# Nanobody design review: a Brucella phage tail assembly protein

The binder covers a surface made of a glycine- and proline-containing loop, a helical stretch near the C-terminus, and the hydrophobic side chains between them. The target is a phage tail assembly protein from Brucella, and the binder is a 112-residue nanobody. All structures and binding outcomes here are computed, not measured.

Target sequence: MAWKTVTHALKYPVNAGGATISAIVLREPDVDALEAIEDLGIVPGETLKVRQIRGIILALSDQPDTVIGKLHRSDLSELGNLLAPLLSAEEVSAVV

Starting binder: EVQLVESGGGLVQAGGSLRLSCVASGITIEDDLMAWYRQPPGNERDWVATIWGDGTQYADSVKGRFTVSRDNAKNTLYLQMNSLEPEDTATYYCWDLSSFIWGQGTLVTVSS

Structure prediction before any mutation:
């Protein structure tokens, strides 16, 4: 059973270490990713900082921070728009 | 407890308008990243619009027709939907990033 992933094609590809990165894959968080997100200090109802959004994306991403840190702002925003399906608590099945 | 409650869905003719509301309780949503998603029958949830700080962003399919806004005094997120098309038929959900929760959804049916 494969983990849920979403892929975003970058409007502005990133050059890192001689490679061109043209897409970011985000995936469902493992425990390490959940801990990393918790460490960002997100407080429900407080304004999210760019650092916090970057940290969530990094935790879920197939790319290192050196790629995430060079994303164009429009790509960061579009990645942020894809987070909800990956971070939502799944509905618990009712078993009668 | 934290809750998001969507309302305002219903049956509307193509070309019509609806305004959806998402009322938050248990948290203050001021300036938080919040989004609207929709799930067409038999399909996955698709992103519709996001509001974050003083910025908004829209999916290409709704740009120019839908407007997301927020009334901090009422702790409410809105989606104004104009020029509705049958393709807009879906259950609409609000999402709050800082609390990681969805609302229950509100059904919009657009008839031709």
């Amino acid at each position: 059973m494969a983990w849920k992933t979403v892929t975003h094609a970058l409007k502005y590809p990133v050059n890192a270490g001689g490679a061109t990165i043209s897409a970011i894959v985000l995936r469902e968080p493992d425990v390490d990713a959940l801990e990393a997100i918790e460490d960002l200090g997100i407080v429900p109802g407080e304004t999210l900082k760019v650092r916090q959004i970057r940290g969530i994306i990094l935790a879920l991403s197939d790319q290192p921070d050196t790629v995430i840190g060079k994303l164009h702002r429009s790509d960061l925003s579009e990645l942020g728009n894809l987070l909800a399906p990956l971070l939502s608590a799944e509905e618990v099945s009712a078993v009668v | 407890e934290v809750q998001l409650v969507e309302s305002g869905g219903g049956l509307v003719q193509a070309g019509g308008s609806l305004r959806l509301s998402c009322v938050a309780s248990g948290i203050t949503i001021e300036d938080d990243l919040m989004a609207w998603y929709r799930q067409p029958p038999g399909n996955e949830r698709d992103w519709v619009a996001t509001i974050w700080g003083d910025g908004t962003q829209y999916a290409d399919s709704v740009k120019g027709r839908f407007t997301v806004s927020r009334d901090n005094a009422k702790n409410t997120l809105y989606l104004q939907m104009n020029s509705l098309e049958p393709e807009d038929t879906a259950t609409y959900y609000c999402w709050d990033l800082s609390s990681f929760i969805w609302g229950q959804g509100t059904l919009v049916t657009v008839s031709s």

Numbering runs sequentially along each chain and follows no antibody scheme. At the start, binder Tyr37, Trp47, Thr50, Trp95 and Trp102 lie along the target helix from Asn81 to Ser88. In the binder's third complementarity-determining region (CDR3), Leu97 and Ser98 reach the target loop at Leu48 and Gly45. Each trial mutates the running best and is compared with it.

## The target loop around Gly45

Trial 1 makes D32N in CDR1, where Asp32 only grazes target Leu48. In the prediction, the mutation seems to help binding greatly, and it becomes the running best. Asn32 rests against target Leu48 and hydrogen bonds to its backbone, while binder Asp31 gains bonds to target Thr47 and the Leu48 backbone. An amide can donate a hydrogen bond where a carboxylate cannot, and removing a charge from this acidic stretch may also help CDR1 settle against the loop.

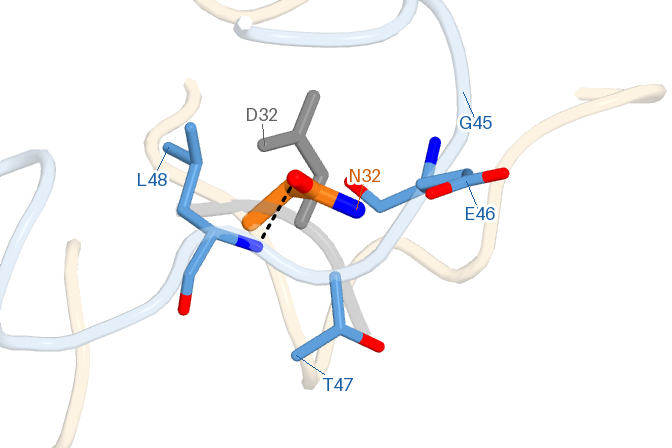
D32N beside target Gly45 to Leu48, with the old side chain gray, the new one orange and target residues blue. Dashes in these pictures mark polar contacts in a single prediction; a bond that most other predictions lack is treated as absent in the text.

Trial 2 is G26P/S99R. Binder Gly26 brushes target Gly45, and binder Ser99 lies against target Pro44. The variant shows a large predicted affinity loss and is dropped. It has no reliable placement on the target, so contacts cannot say whether the rigid proline or the bulky arginine is responsible.

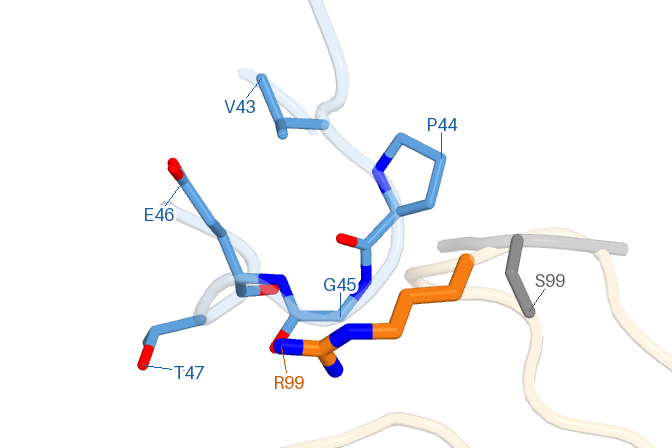
S99R, laid onto the earlier design's pose, near target Val43 to Thr47.

## The target helix and its hydrophobic flank

Trial 3 is T50S/F100A. Binder Thr50 contacts target Asn81, while binder Phe100 skims target Leu87 and Ser93. Scoring the pair suggests better predicted binding, and both mutations are carried forward. Ser50 bonds to the backbone of target Asn81, Ala100 meets target Val92 and Ser93, and the CDR2 backbone gains bonds to target Ser77 and Asn81. Smaller side chains may let the helix sit closer, though neither mutation can be credited alone.

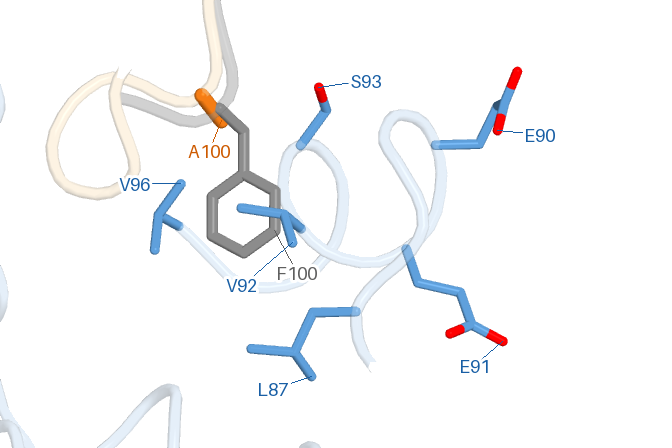
F100A with target Leu87, Val92, Ser93 and Val96.

Trial 4 is D54T/L97F. Binder Asp54 has little contact with target Ser77, and binder Leu97 sits against target Leu48. Per the model, the pair probably leaves affinity about the same, and the running best stands. Thr54 bonds through its backbone to target Ser77, and Phe97 adds contacts with target Ile56, Leu87 and Val92. Binder Asp31 and Ser98, however, lose their bonds to the target loop's backbone, so gains and losses may cancel.

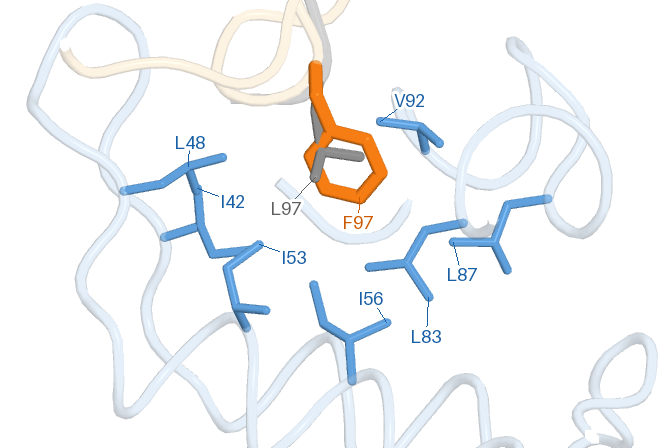
L97F among target Leu48, Ile56, Leu87 and Val92.

## CDR1 and CDR3 around target Leu48

Trial 5 makes I27S, at a binder residue that leans on target Gly45. Introduced into the binder, it lowers predicted affinity and is not kept. Ser27 still touches that glycine, but binder Asp31 loses its bonds to target Thr47 and Leu48. The isoleucine probably helps hold CDR1 in shape.

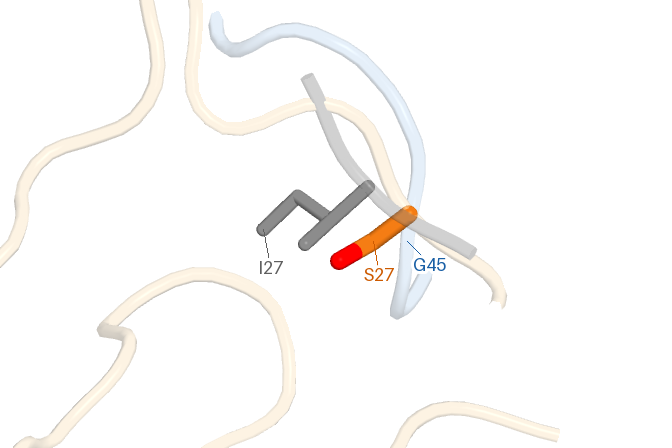
I27S next to target Gly45.

Trial 6 makes S98R. Binder Ser98 bonds to the backbone of target Gly45 and touches target Leu48. The mutation seems to hurt predicted binding badly and is discarded. Arg98 spreads over target Ile42, Pro44, Glu46 and Leu48 and bonds to the Glu46 backbone, while binder Asn32 loses its bond to the loop and binder Ser99 leaves target Pro44. The long side chain appears to gain its contacts by displacing its neighbours.

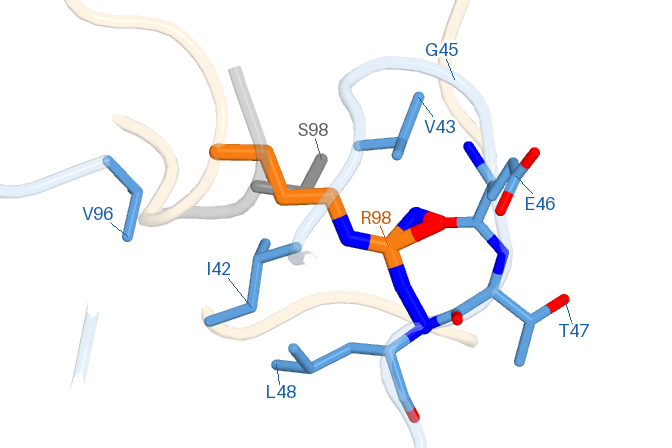
S98R with target Ile42, Gly45, Glu46 and Leu48.

Trial 7 makes L97Y, replacing the leucine that meets target Leu48. The result is a large predicted affinity loss, so leucine stays. Tyr97 reaches the same target residues as Phe97 did, the same loop bonds disappear, and binder Trp95 leaves target Ala84. Burying a hydroxyl among hydrophobic side chains is a likely extra cost, although the phenylalanine variant also carried D54T.

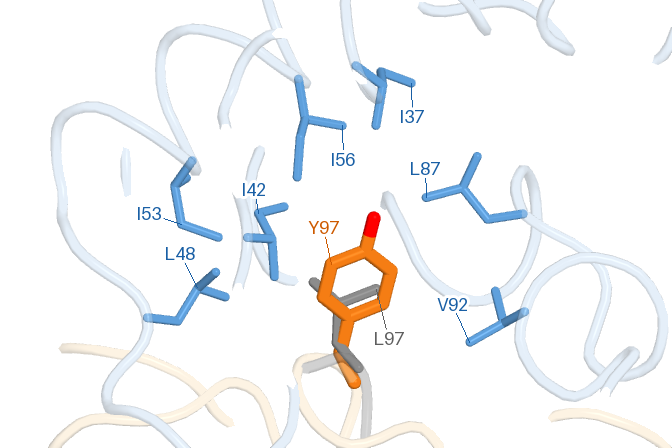
L97Y among target Ile42, Leu48, Ile56, Leu87 and Val92.

## CDR2 along target Ser77 and Asn81

Trial 8 is D54G/I101N. Binder Asp54 grazes target Ser77, and binder Ile101 has no consistent target contact. Scoring suggests better predicted binding, and this variant becomes the running best. Neither new residue adds a contact, but the backbone of binder Gly53 now bonds to target Ser77, and binder Tyr37 bonds to target Ser88. Glycine may ease the CDR2 turn, though its effect cannot be separated from that of Asn101.

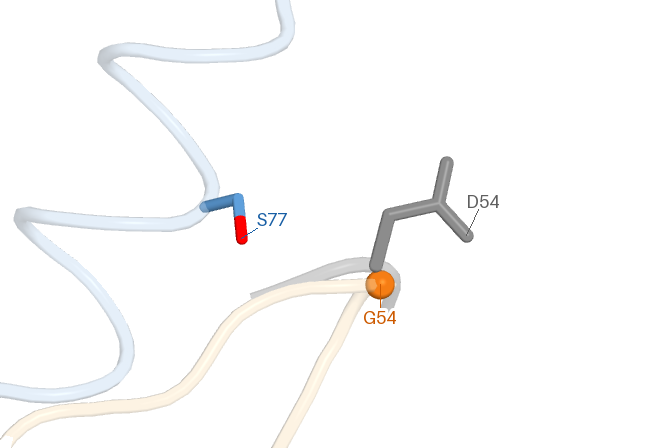
D54G near target Ser77.

Trial 9 makes S50Y. Binder Ser50 nestles against target Asn81 and bonds to its backbone. Per the model, the mutation probably lowers affinity sharply, and it is dropped. No dependable bound arrangement emerges. A site that accommodates serine or threonine plausibly has no room for an aromatic ring.

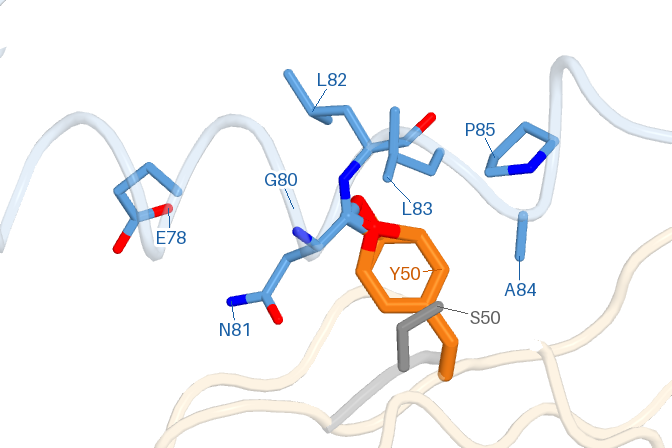
S50Y with target Gly80, Asn81, Ala84 and Pro85.

Trial 10 is G55S/L97F. The backbone of binder Gly55 bonds to target Ser77 and Asn81, and binder Leu97 by now touches target Leu48, Ile56 and Leu87. With both mutations introduced, predicted affinity is compromised, and neither is kept. Ser55 trades the Ser77 bond for one to target Glu78, and Phe97 adds target Val92, but binder Asp31 loses its loop bonds and binder Tyr37 its bond to target Ser88. Either mutation could be responsible, although every variant with a ring at position 97 loses the Asp31 backbone bond.

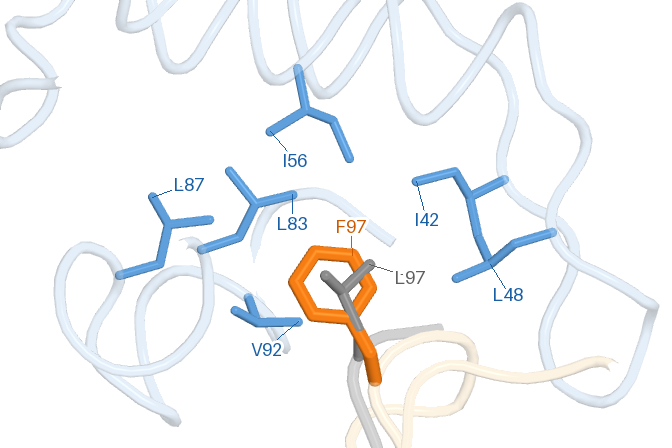
L97F with target Leu48, Ile56, Leu83, Leu87 and Val92.

## The rim and centre of the interface

Trial 11 is G26Q/S99Q. Binder Gly26 lies just within reach of target Gly45, and binder Ser99 contacts target Pro44. The pair seems to hurt modelled binding and is set aside. The glutamines keep much the same contacts, while binder Tyr37 loses its hold on target Ser88. The local contacts do not explain the result.

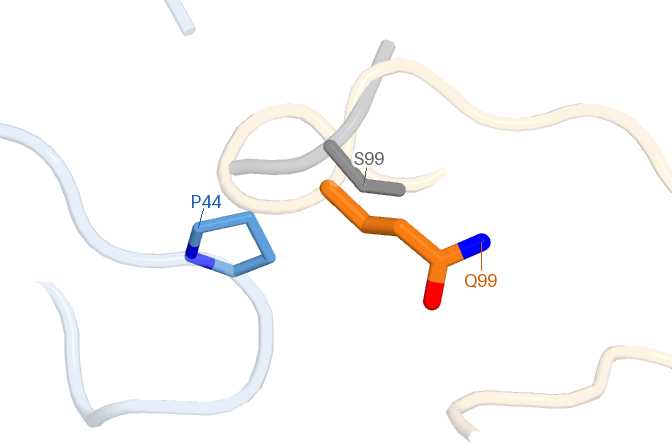
S99Q against target Pro44.

Trial 12 is S50Y/L97N, changing the serine bonded to target Asn81 and the leucine among target Leu48, Ile56 and Leu87. The predicted affinity loss is large, and the running best is unchanged. The binder cannot be placed with confidence. S50Y does this alone, so any added cost of a polar residue at position 97 is unknown.

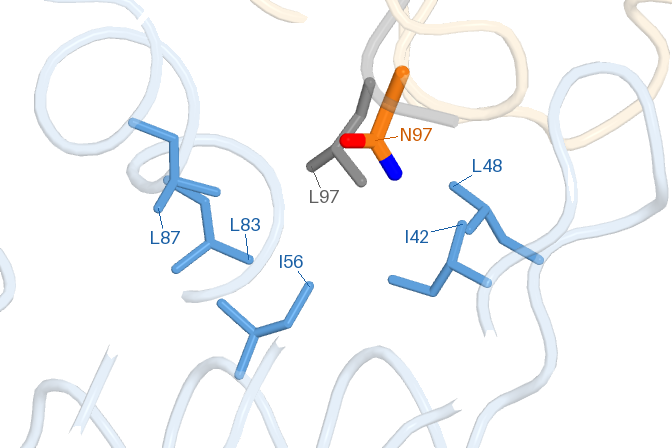
L97N, laid onto the earlier design's pose, among target Leu48, Ile56 and Leu87.

## CDR1 along target Gly45 to Leu48

Trial 13 makes N32E, at the binder residue bonded to the backbone of target Leu48. Scoring suggests poorer predicted binding, so asparagine stays. Glu32 bonds to the backbones of target Thr47 and Leu48, but binder Asp31 loses its bonds to both residues. The longer, charged side chain seems to compete with its neighbour for the loop.

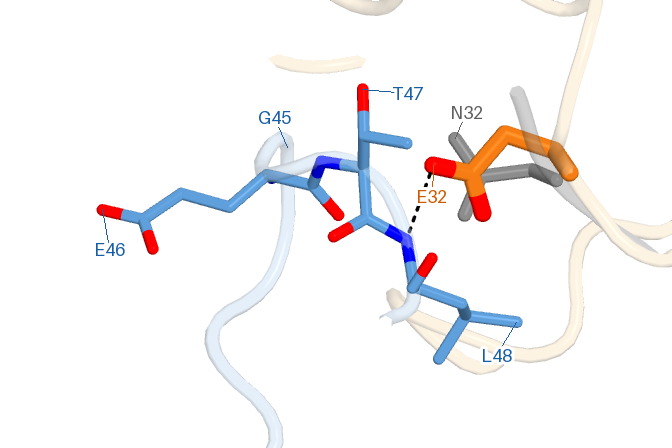
N32E beside target Gly45 to Leu48.

Trial 14 makes G26S, where the glycine has only glancing contact with target Gly45. Per the model, it probably does not alter affinity, and it is not adopted. Ser26 is just as peripheral, which suggests that a small side chain is tolerated here.

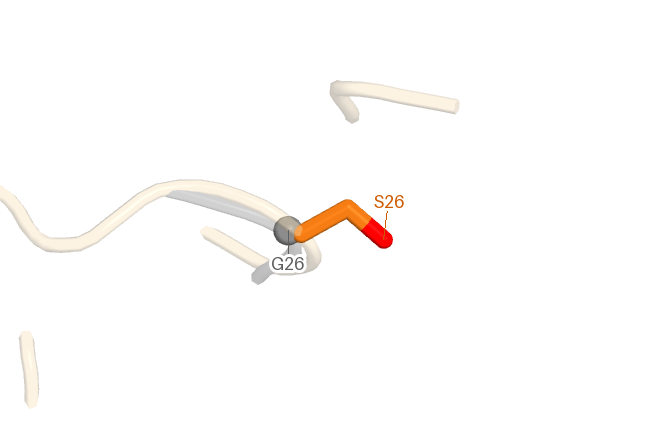
G26S, with no target residue close enough to be drawn.

Trial 15 is N32H/G55N. Binder Asn32 bonds to the backbone of target Leu48, and binder Gly55 to target Ser77 and Asn81. Introduced together, the mutations give a much weaker predicted affinity and are dropped. His32 shifts to target Gly45, Glu46 and Thr47, while Asn55 still bonds to target Ser77 and Asn81. Binder Asp31 loses its loop bonds and binder Tyr37 its bond to target Ser88. The ring may push CDR1 out of register, though losing the glycine could also contribute.

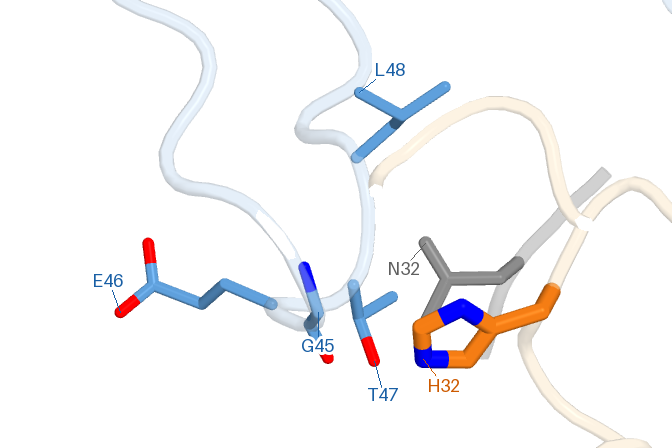
N32H beside target Gly45 to Leu48.

## Target Thr47 and the hydrophobic surface

Trial 16 is D31T/W52F. Binder Asp31 bonds to target Thr47 and Leu48, and binder Trp52 covers target Ile53, Leu76, Ser77 and Gly80. The pair seems to hurt predicted binding and is not kept. Thr31 preserves the aspartate's contacts, but Phe52, despite keeping its backbone bonds, covers only target Ile53. Binder Asn32 also loses its loop bond. The smaller ring is a plausible cause, but it is not tested alone.

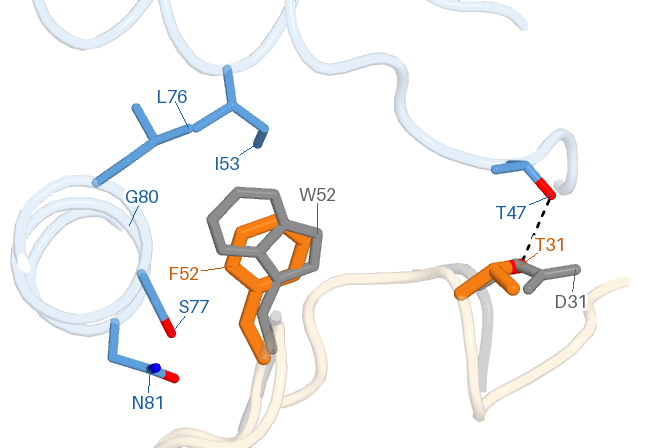
W52F and D31T with target Thr47, Ile53, Leu76, Ser77, Gly80 and Asn81.

Trial 17 is D31E/T56S. Binder Asp31 holds target Thr47 and Leu48, while binder Thr56 scarcely meets target Asn81. Predicted affinity is roughly at parity, and the running best stands. Both new residues reproduce the old contacts. Position 31 may tolerate the change because its bond to target Leu48 uses only backbone atoms.

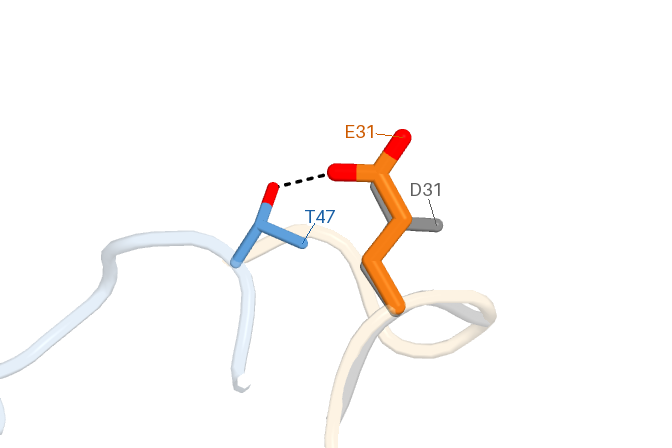
D31E next to target Thr47.

Trial 18 is S98F/A100W. Binder Ser98 touches target Pro44 and Leu48 and bonds to target Gly45, while binder Ala100 brushes target Val96. Scoring suggests far poorer predicted binding, and the pair is discarded. Phe98 contacts target Ile42, Leu48 and Ile56 without the Gly45 bond, and Trp100 lies on target Ser93 and Val96. Binder Leu97 leaves target Leu48 and binder Tyr37 leaves target Ser88, suggesting that the added bulk unseats the interface.

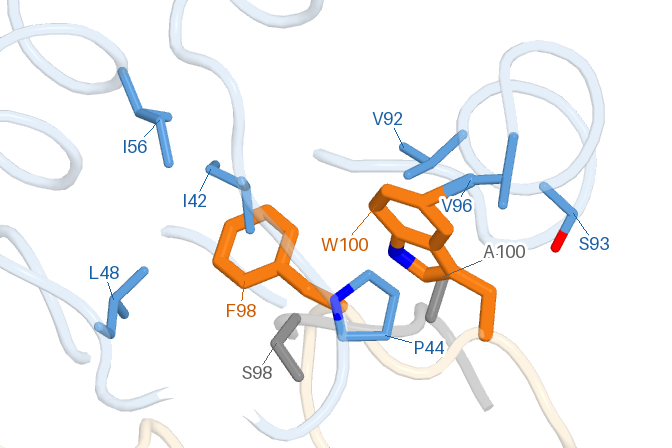
S98F and A100W with target Ile42, Leu48, Ile56, Ser93 and Val96.

## The whole interface

The best design is that of trial 8, carrying D32N/T50S/D54G/F100A/I101N. It is predicted to bind far better than the start, with a confidently modelled interface.

Final binder: EVQLVESGGGLVQAGGSLRLSCVASGITIEDNLMAWYRQPPGNERDWVASIWGGGTQYADSVKGRFTVSRDNAKNTLYLQMNSLEPEDTATYYCWDLSSANWGQGTLVTVSS

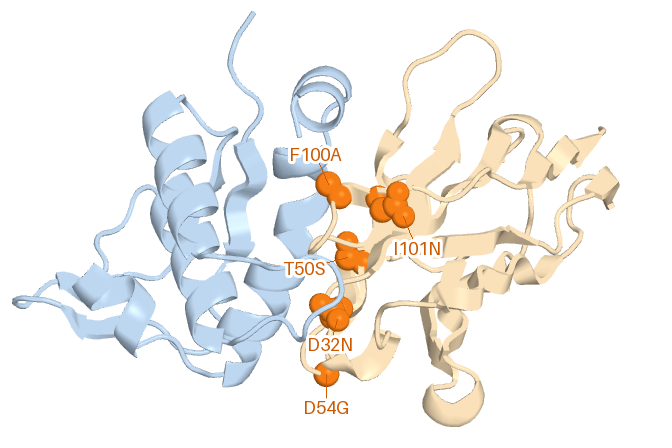
The final complex, with the target pale blue, the binder pale orange and side chains that differ from the start as orange spheres.

At the target loop, the predictions favor hydrogen bonds to exposed backbone: binder Asn32 and the main chain of residue 31 to target Leu48, and a small Ser98 to target Gly45. Binder position 31 accepts aspartate or glutamate, and hydrophobic Ile27 appears to support the arrangement.

Along the target helix, they favor a compact CDR2, with Ser50 and a glycine-rich turn presenting backbone to target Ser77 and Asn81. Binder Trp52 supplies a broad aromatic face, and binder Tyr37 engages target Ala84 and Ser88. Between loop and helix, binder Leu97 suits target Leu48, Ile56 and Leu87, and variants with phenylalanine there offer no advantage.

The predictions disfavor bulk at binder positions 50 and 98, tyrosine at 97 and an acid at 32. Replacing binder Trp52, Gly55 or Ser99 also looks risky, though that evidence comes only from paired mutations. Above all, they favor side chains that let the binder hold loop and helix together, since a larger residue often adds contacts of its own while costing other residues their hydrogen bonds.